# Fitting a nanobody to a tryptophan-lined site on DnrD

A tryptophan sits on a helix of the target, the aklanonic acid methyl ester cyclase DnrD from Legionellaceae, amid other aromatic side chains and near polar helix faces and loops. The binder designed against this site is a nanobody. All structures and binding outcomes here are computer predictions, not measurements.

Target sequence: MTNAIEKTVRRVFDEMWNQQNAALADELFSPKTSIHFSYDQAANLQDFKEALLQWYRAFPDLTHSIDDLFVSGDKVVTRWHGHGTHRNEFSGIPATGISVFYSGITIFRLDHNQQIAEAWVYSDLNDMITKMQQSQK

Starting nanobody: EVQLVESGGGLVQPGGSLRLSCTASGMTFSKYEMGWYRQAPGNQRELAATISSKDDTNYADSVKGRFTISRDKNTVYLQMNSLKPEDTAVYYCHLKLKNFFVESRDYWGQGTQVTVSS

Structure prediction before any mutation:
């Protein structure tokens, strides 16, 4: 039996991120989704979609790869890495042209509609920011 | 590169008014909070007023009713009325640029002096 919640999560990486399709988020995520990227900070669906567009612009060749995927109950856990080239302003940092690499773990909770109702992102993305700042010199 | 350009400081008599402005550049439109912090000699820098990209405002108790913060695109204004000697300070424009994937980034202006004295 194909695990439908695993399929939803693989489409987040393979299609939404890797095909730069922010509109797909409306299909893959619950309208009431909450996406946590730190202990006390979370994005709603609209904020997340706006962030995707900024990511696509800043890193036009961005790809994410799943390195591990685990399913337990209504949760899917991924270990992943990202790679791209910094071609436009991101988070106040002008284009640097450097290659960026980062990694993380995301825990997804899926609902009965097999949409992502909640996600928790843990990553080394702040190290990426530091490298971009240092390369401005 | 993000830049904050401040103007509007100066010398004013008690009861007078000043209007500060601050324009941010070098970033794409995103979620942010802008405003002013102030620092009198011998004191720590303290919040005066902030406004978010969704027009949510916050004021220090010491300025409520006298100061009004507003924005137009990436420019933020602080209307300061009924000024008191206690408002004398360097006023620093502050930008908190929010990105939920990474830490928020803080940017500060050089500061503009406001002096309230007769």
């Amino acid at each position: 039996m194909t695990n439908a919640i695993e399929k939803t999560v693989r489409r987040v990486f393979d299609e939404m991120w890797n095909q730069q399709n922010a509109a797909l988020a409306d299909e893959l995520f619950s309208p009431k989704t909450s996406i946590h990227f730190s202990y006390d900070q979370a994005a709603n669906l609209q904020d997340f979609k706006e962030a995707l567009l900024q990511w696509y612009r800043a890193f036009p060749d961005l790809t994410h790869s799943i390195d591990d995927l685990f399913v337990s109950g209504d949760k899917v856990v991924t270990r992943w890495h990202g790679h791209g080239t910094h071609r436009n302003e991101f988070s106040g940092i002008p284009a640097t042209g450097i290659s960026v690499f980062y990694s993380g773990i995301t825990i997804f909770r899926l609902d009965h509609n097999q949409q992502i109702a909640e996600a928790w992102v843990y990553s080394d993305l702040n190290d990426m920011i530091t490298k971009m700042q240092q390369s401005q010199k | 590169e993000v830049q904050l350009v401040e103007s509007g400081g100066g010398l004013v008599q008690p009861g007078g008014s000043l209007r500060l402005s601050c324009t941010a550049s070098g970033m794409t439109f995103s979620k942010y909070e802008m405003g002013w912090y102030r620092q009198a000699p011998g004191n720590q820098r303290e919040l005066a007023a902030t406004i978010s990209s969704k027009d949510d405002t916050n004021y220090a108790d010491s300025v409520k009713g006298r100061f009004t913060i507003s924005r137009d695109k990436n420019t933020v204004y602080l209307q300061m009325n009924s000024l008191k000697p206690e408002d004398t300070a360097v006023y620093y424009c502050h930008l908190k640029l929010k990105n939920f994937f990474v830490e928020s980034r803080d940017y500060w202006g050089q500061g503009t002096q406001v002096t309230v004295s007769s």

Numbering runs sequentially along each chain, without an antibody scheme. That tryptophan is the target's W55. The nanobody's F101, in its CDR3 loop, starts against it, while CDR1 meets the target's D47 and E89. Each round alters the current lead, the best nanobody so far, which stays in place unless a variant improves on it.

## R to Y at position 105, Y to W at position 107

What do these aromatic substitutions in CDR3 do? They are expected to reduce affinity sharply, and no reliable pose emerges. In the starting design, R105 packs against the target's S91 and hydrogen-bonds to its backbone, while Y107 only grazes S91 and G92. A rigid tyrosine may be unable to reproduce arginine's reach.

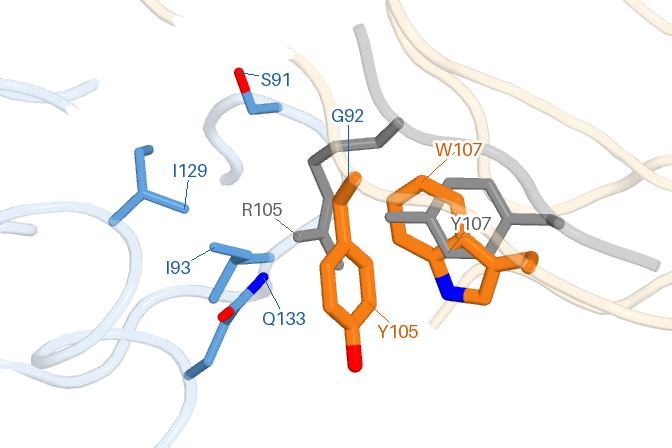
R to Y at position 105 and Y to W at position 107 near target S91, G92 and Q133, with old side chains gray, new ones orange and target residues blue. In every panel, a dashed line is a polar contact in that particular model; the text follows the consensus of the predictions, so the two can differ.

## G to R at position 26, M to N at position 27, N to W at position 99

How does changing CDR1 and CDR3 together work out? Predicted affinity falls steeply, with no dependable pose. G26 and M27 only brush the target's E89, and N99 lightly touches its F37, W55, F90 and S91. Light contact may not mean spare room for arginine or tryptophan, though no single substitution can be blamed.

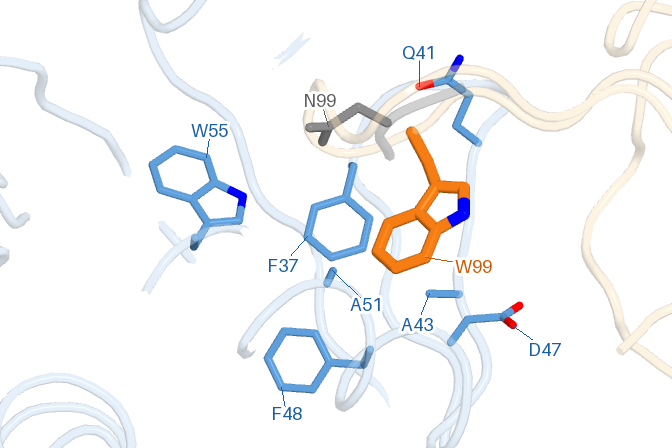
N to W at position 99, with target F37, A51 and W55.

## G to Y at position 26, F to Y at position 101

Is tyrosine welcome in these two loops? The pair is expected to reduce affinity greatly, leaving the pose uncertain. F101 lies in a hydrophobic pocket formed by the target's W17, F48, W55 and L125, where a hydroxyl could lack a partner. Losing glycine's flexibility beside the target's E89 and G92 could also matter.

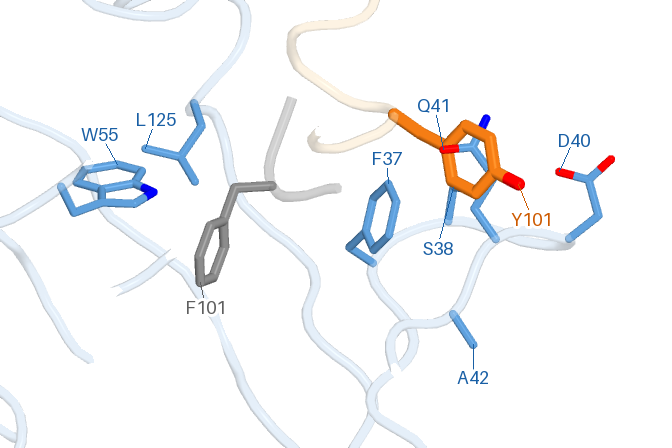
F to Y at position 101, laid onto the earlier design's pose, near target F37, W55 and L125.

## F to I at position 101, Y to F at position 107

What happens when CDR3 gives up a ring and a hydroxyl? Affinity is expected to stay about the same, so neither substitution is kept. I101 retains the target's W17 and W55 but trades F48 and L125 for F37 and A51. F107 grazes the target as tyrosine did. The pocket apparently accepts a nonaromatic hydrophobic residue.

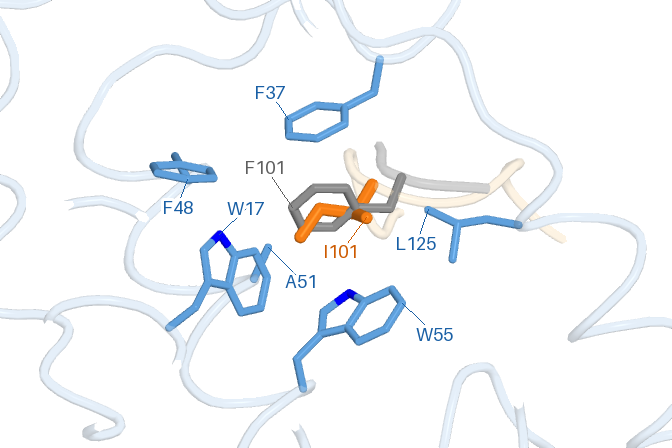
F to I at position 101, among target W17, F37, A51 and W55.

## F to I at position 100, E to D at position 103

Do smaller CDR3 side chains help or hurt? These are expected to enhance affinity, and both enter the current lead. I100 covers the same target residues as phenylalanine: F37, A43, F48 and A51. D103 keeps the backbone hydrogen bond to the target's N126 and adds a side-chain bond, perhaps because its shorter arm places the carboxylate better.

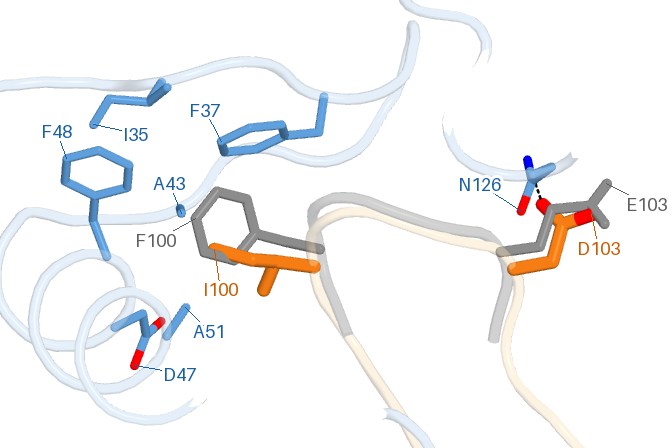
F to I at position 100 and E to D at position 103, with target F37, A51 and N126.

## F to M at position 29, D to Y at position 103

What follows from methionine in CDR1 and tyrosine in CDR3? A large reduction in affinity is expected, and the model finds no convincing pose. The substitutions remove the ring resting on the target's Q54 and the carboxylate bonded to its N126. Tyrosine is plausibly too bulky for that short polar link.

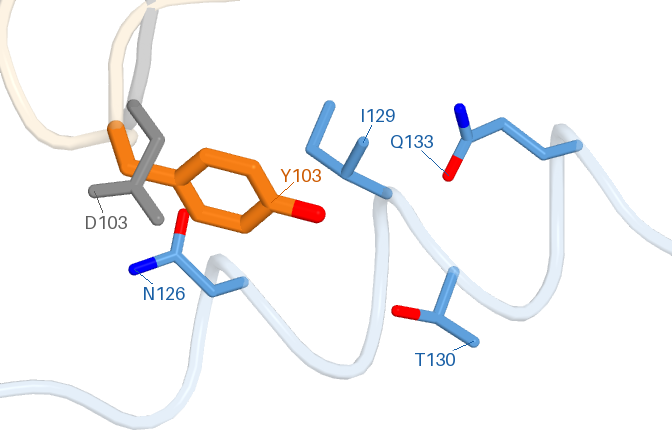
D to Y at position 103, near target N126, I129 and Q133.

## V to Y at position 102, R to H at position 105

Can CDR3 take rings here? They are expected to reduce affinity severely, with no trustworthy pose. V102 rests against the target's L125 and I129, where tyrosine may crowd the helix. R105 spans the target's S91, I93 and Q133, a reach that histidine probably cannot match.

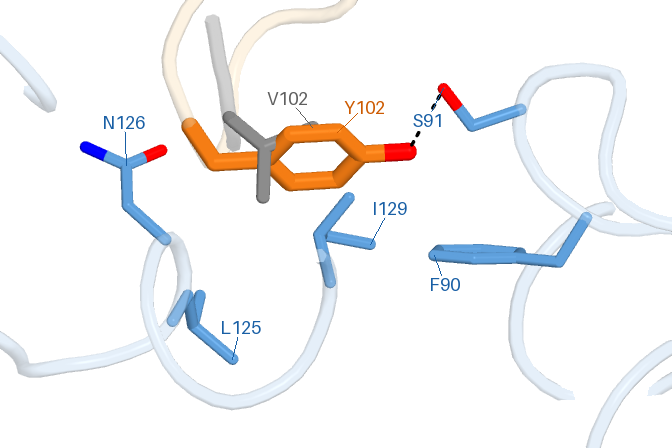
V to Y at position 102, beside target F90, L125 and I129.

## T to I at position 57, K to R at position 96, F to M at position 101

How does one CDR2 substitution fare with two in CDR3? The trio is expected to enhance affinity and is carried forward. Positions 57 and 96 make no lasting target contact before or after. M101 keeps the target's W17, F37, F48 and W55 but releases A51 and L125, and I100 loses the target's F48. Flexible methionine may fit more comfortably, but the contacts alone do not explain the gain.

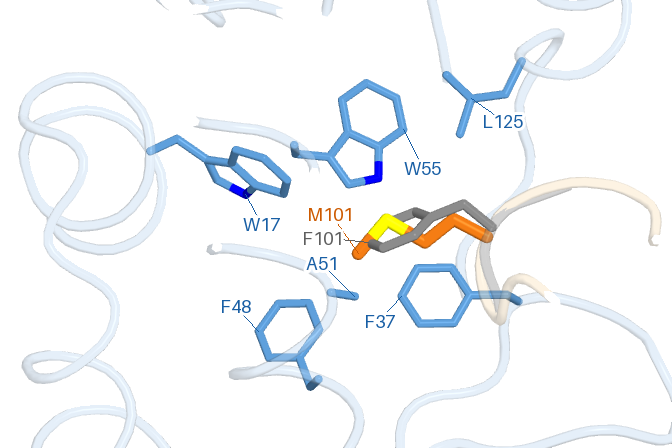
F to M at position 101, among target W17, F37, F48 and W55.

## I to F at position 100, M to F at position 101, E replacing D at position 103

What if these CDR3 positions return to their starting residues? The reversal is expected to reduce affinity. F100 adds contact with the target's A43 and F101 with its V121, but E103 loses the side-chain hydrogen bond to its N126. Touching more residues evidently need not mean a better fit.

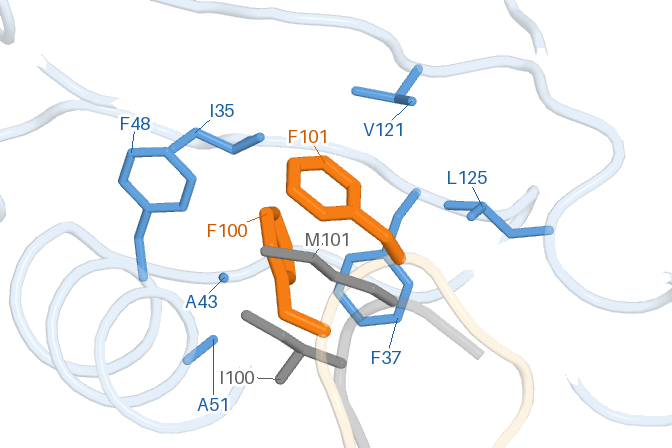
I to F at position 100 and M to F at position 101, with target F37, A43 and V121.

## I to P at position 100, Y to F at position 107

How does CDR3 respond to proline and phenylalanine? Expected affinity drops. The pose shifts: P100 keeps the target's F37 but exchanges A51 for D47. Y107, which by now hydrogen-bonds to the backbone of the target's S91 and G92, loses steady contact as phenylalanine. A new salt bridge from R96 to the target's D40 does not compensate. Proline's rigidity or the missing hydroxyl could be responsible.

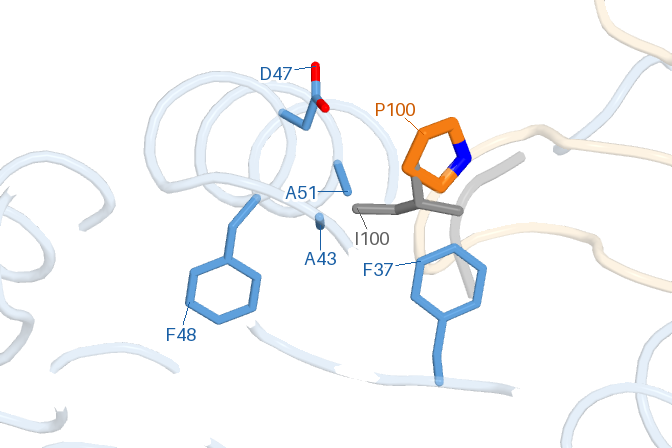
I to P at position 100, near target F37, D47 and A51.

## M to R at position 27, L to Y at position 97

Do polar groups suit these CDR1 and CDR3 positions? They are expected to reduce affinity heavily, and no credible pose is found. M27 skims the target's E89 and G92, and L97 packs against its S91. Either replacement might crowd this target loop or disturb the nanobody's own packing.

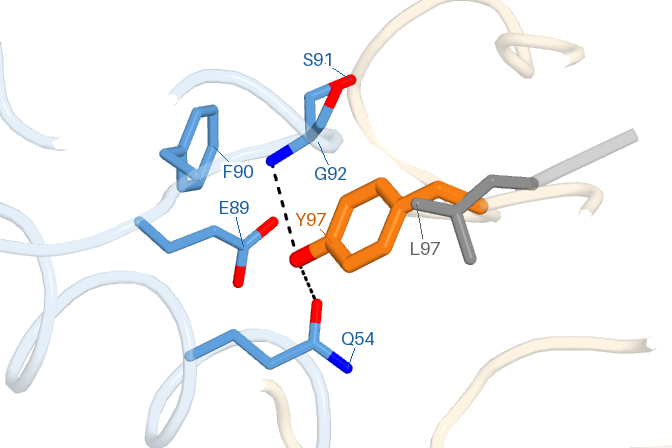
L to Y at position 97, near target E89, F90 and S91.

## F to S at position 29, S to D at position 104

What comes of serine in CDR1 and aspartate in CDR3? Together they are expected to enhance affinity, and the current lead takes both. Neither old residue holds the target steadily at this stage. S29 only brushes the target's Q54, and D104 stays clear. The benefit may be indirect: K31 gains a salt bridge to the target's E50, T28 packs against its R57, and framework residue E1 reaches its P94.

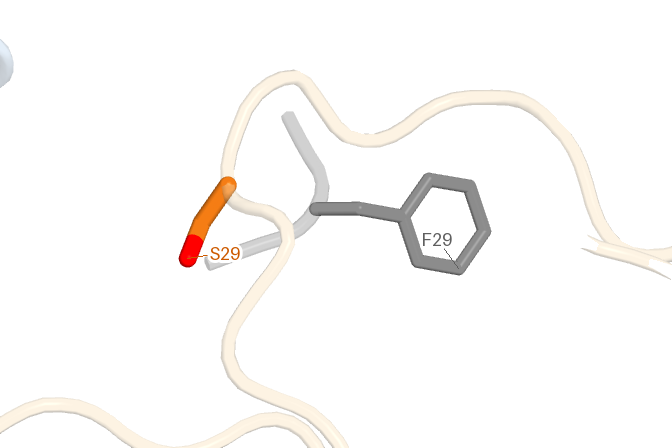
F to S at position 29, with no target residue close enough to be drawn.

## T to N at position 28, V to H at position 102

Does this pairing of CDR1 and CDR3 substitutions pay off? It is expected to reduce affinity. N28 keeps the backbone hydrogen bond to the target's E89 but loses threonine's side-chain bonds to R57 and E89. H102 retains the target's L125 and I129 and bonds to S91, while M101 slips off the target's W17. The new bond apparently cannot offset the losses.

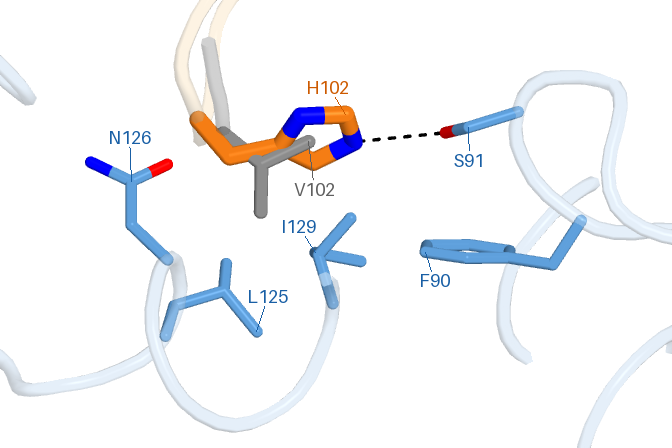
V to H at position 102, with target S91, L125 and I129.

## S to V at position 29, R to K at position 105

How do valine in CDR1 and lysine in CDR3 compare? A steep reduction in affinity is expected. V29 makes only glancing contact, and T28 loses its hydrogen bond to the target's R57. K105 barely reaches the target's S91 and Q133, both hydrogen-bonded by arginine. Positive charge alone seems insufficient, which suggests that arginine's broad guanidinium group matters.

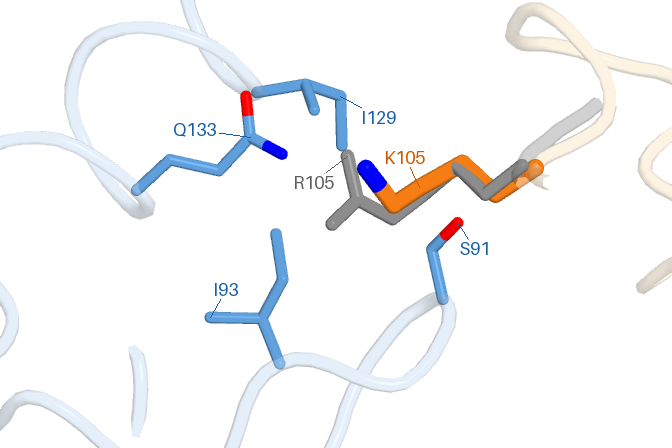
R to K at position 105, near target S91, I93 and Q133.

## T to I at position 28, S to Q at position 29, M to I at position 101

What do two CDR1 substitutions and isoleucine in CDR3 bring? They are expected to reduce affinity substantially. I28, lacking threonine's hydroxyl, loses hold of the target's R57 and E89, and Q29 makes no steady contact. I101 stays in the pocket, exchanging the target's F48 for A51. Since isoleucine was tolerated there earlier, CDR1 is the likelier cause.

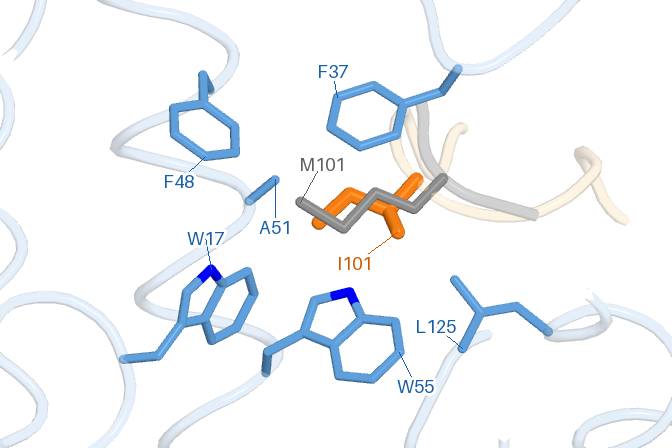
M to I at position 101, among target W17, F37, A51 and W55.

## What this target wants

The best design comes from round 12 and carries S29, I57, R96, I100, M101, D103 and D104. It is expected to enhance affinity greatly over the start, with moderate confidence in the modelled interface.

Final nanobody: EVQLVESGGGLVQPGGSLRLSCTASGMTSSKYEMGWYRQAPGNQRELAATISSKDDINYADSVKGRFTISRDKNTVYLQMNSLKPEDTAVYYCHLRLKNIMVDDRDYWGQGTQVTVSS

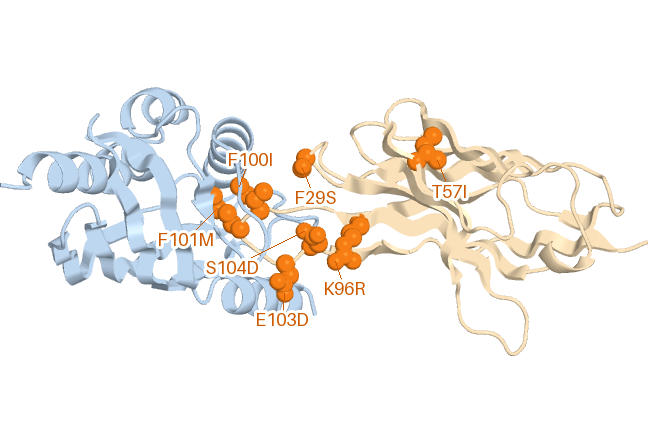
The whole final complex, with the target pale blue, the nanobody pale orange and side chains that differ from the start as orange spheres.

Every substitution was tested alongside others, so individual preferences are inferences. The predictions favor a hydrophobic CDR3 tip of modest bulk: isoleucine at 100 against the target's F37, A43 and A51, methionine at 101 in the W17 and W55 pocket, and valine at 102 against L125 and I129.

Around that core, they favor specific polar partners: aspartate at 103 for the target's N126, arginine at 105 for S91 and Q133, tyrosine at 107 for the S91 backbone, threonine at 28 for R57 and E89, and lysine at 31 for D47 and E50. They lean toward a small serine at 29. They disfavor replacing T28 or R105, putting proline at 100, and introducing bulky rings at 26, 97, 99, 102 or 103.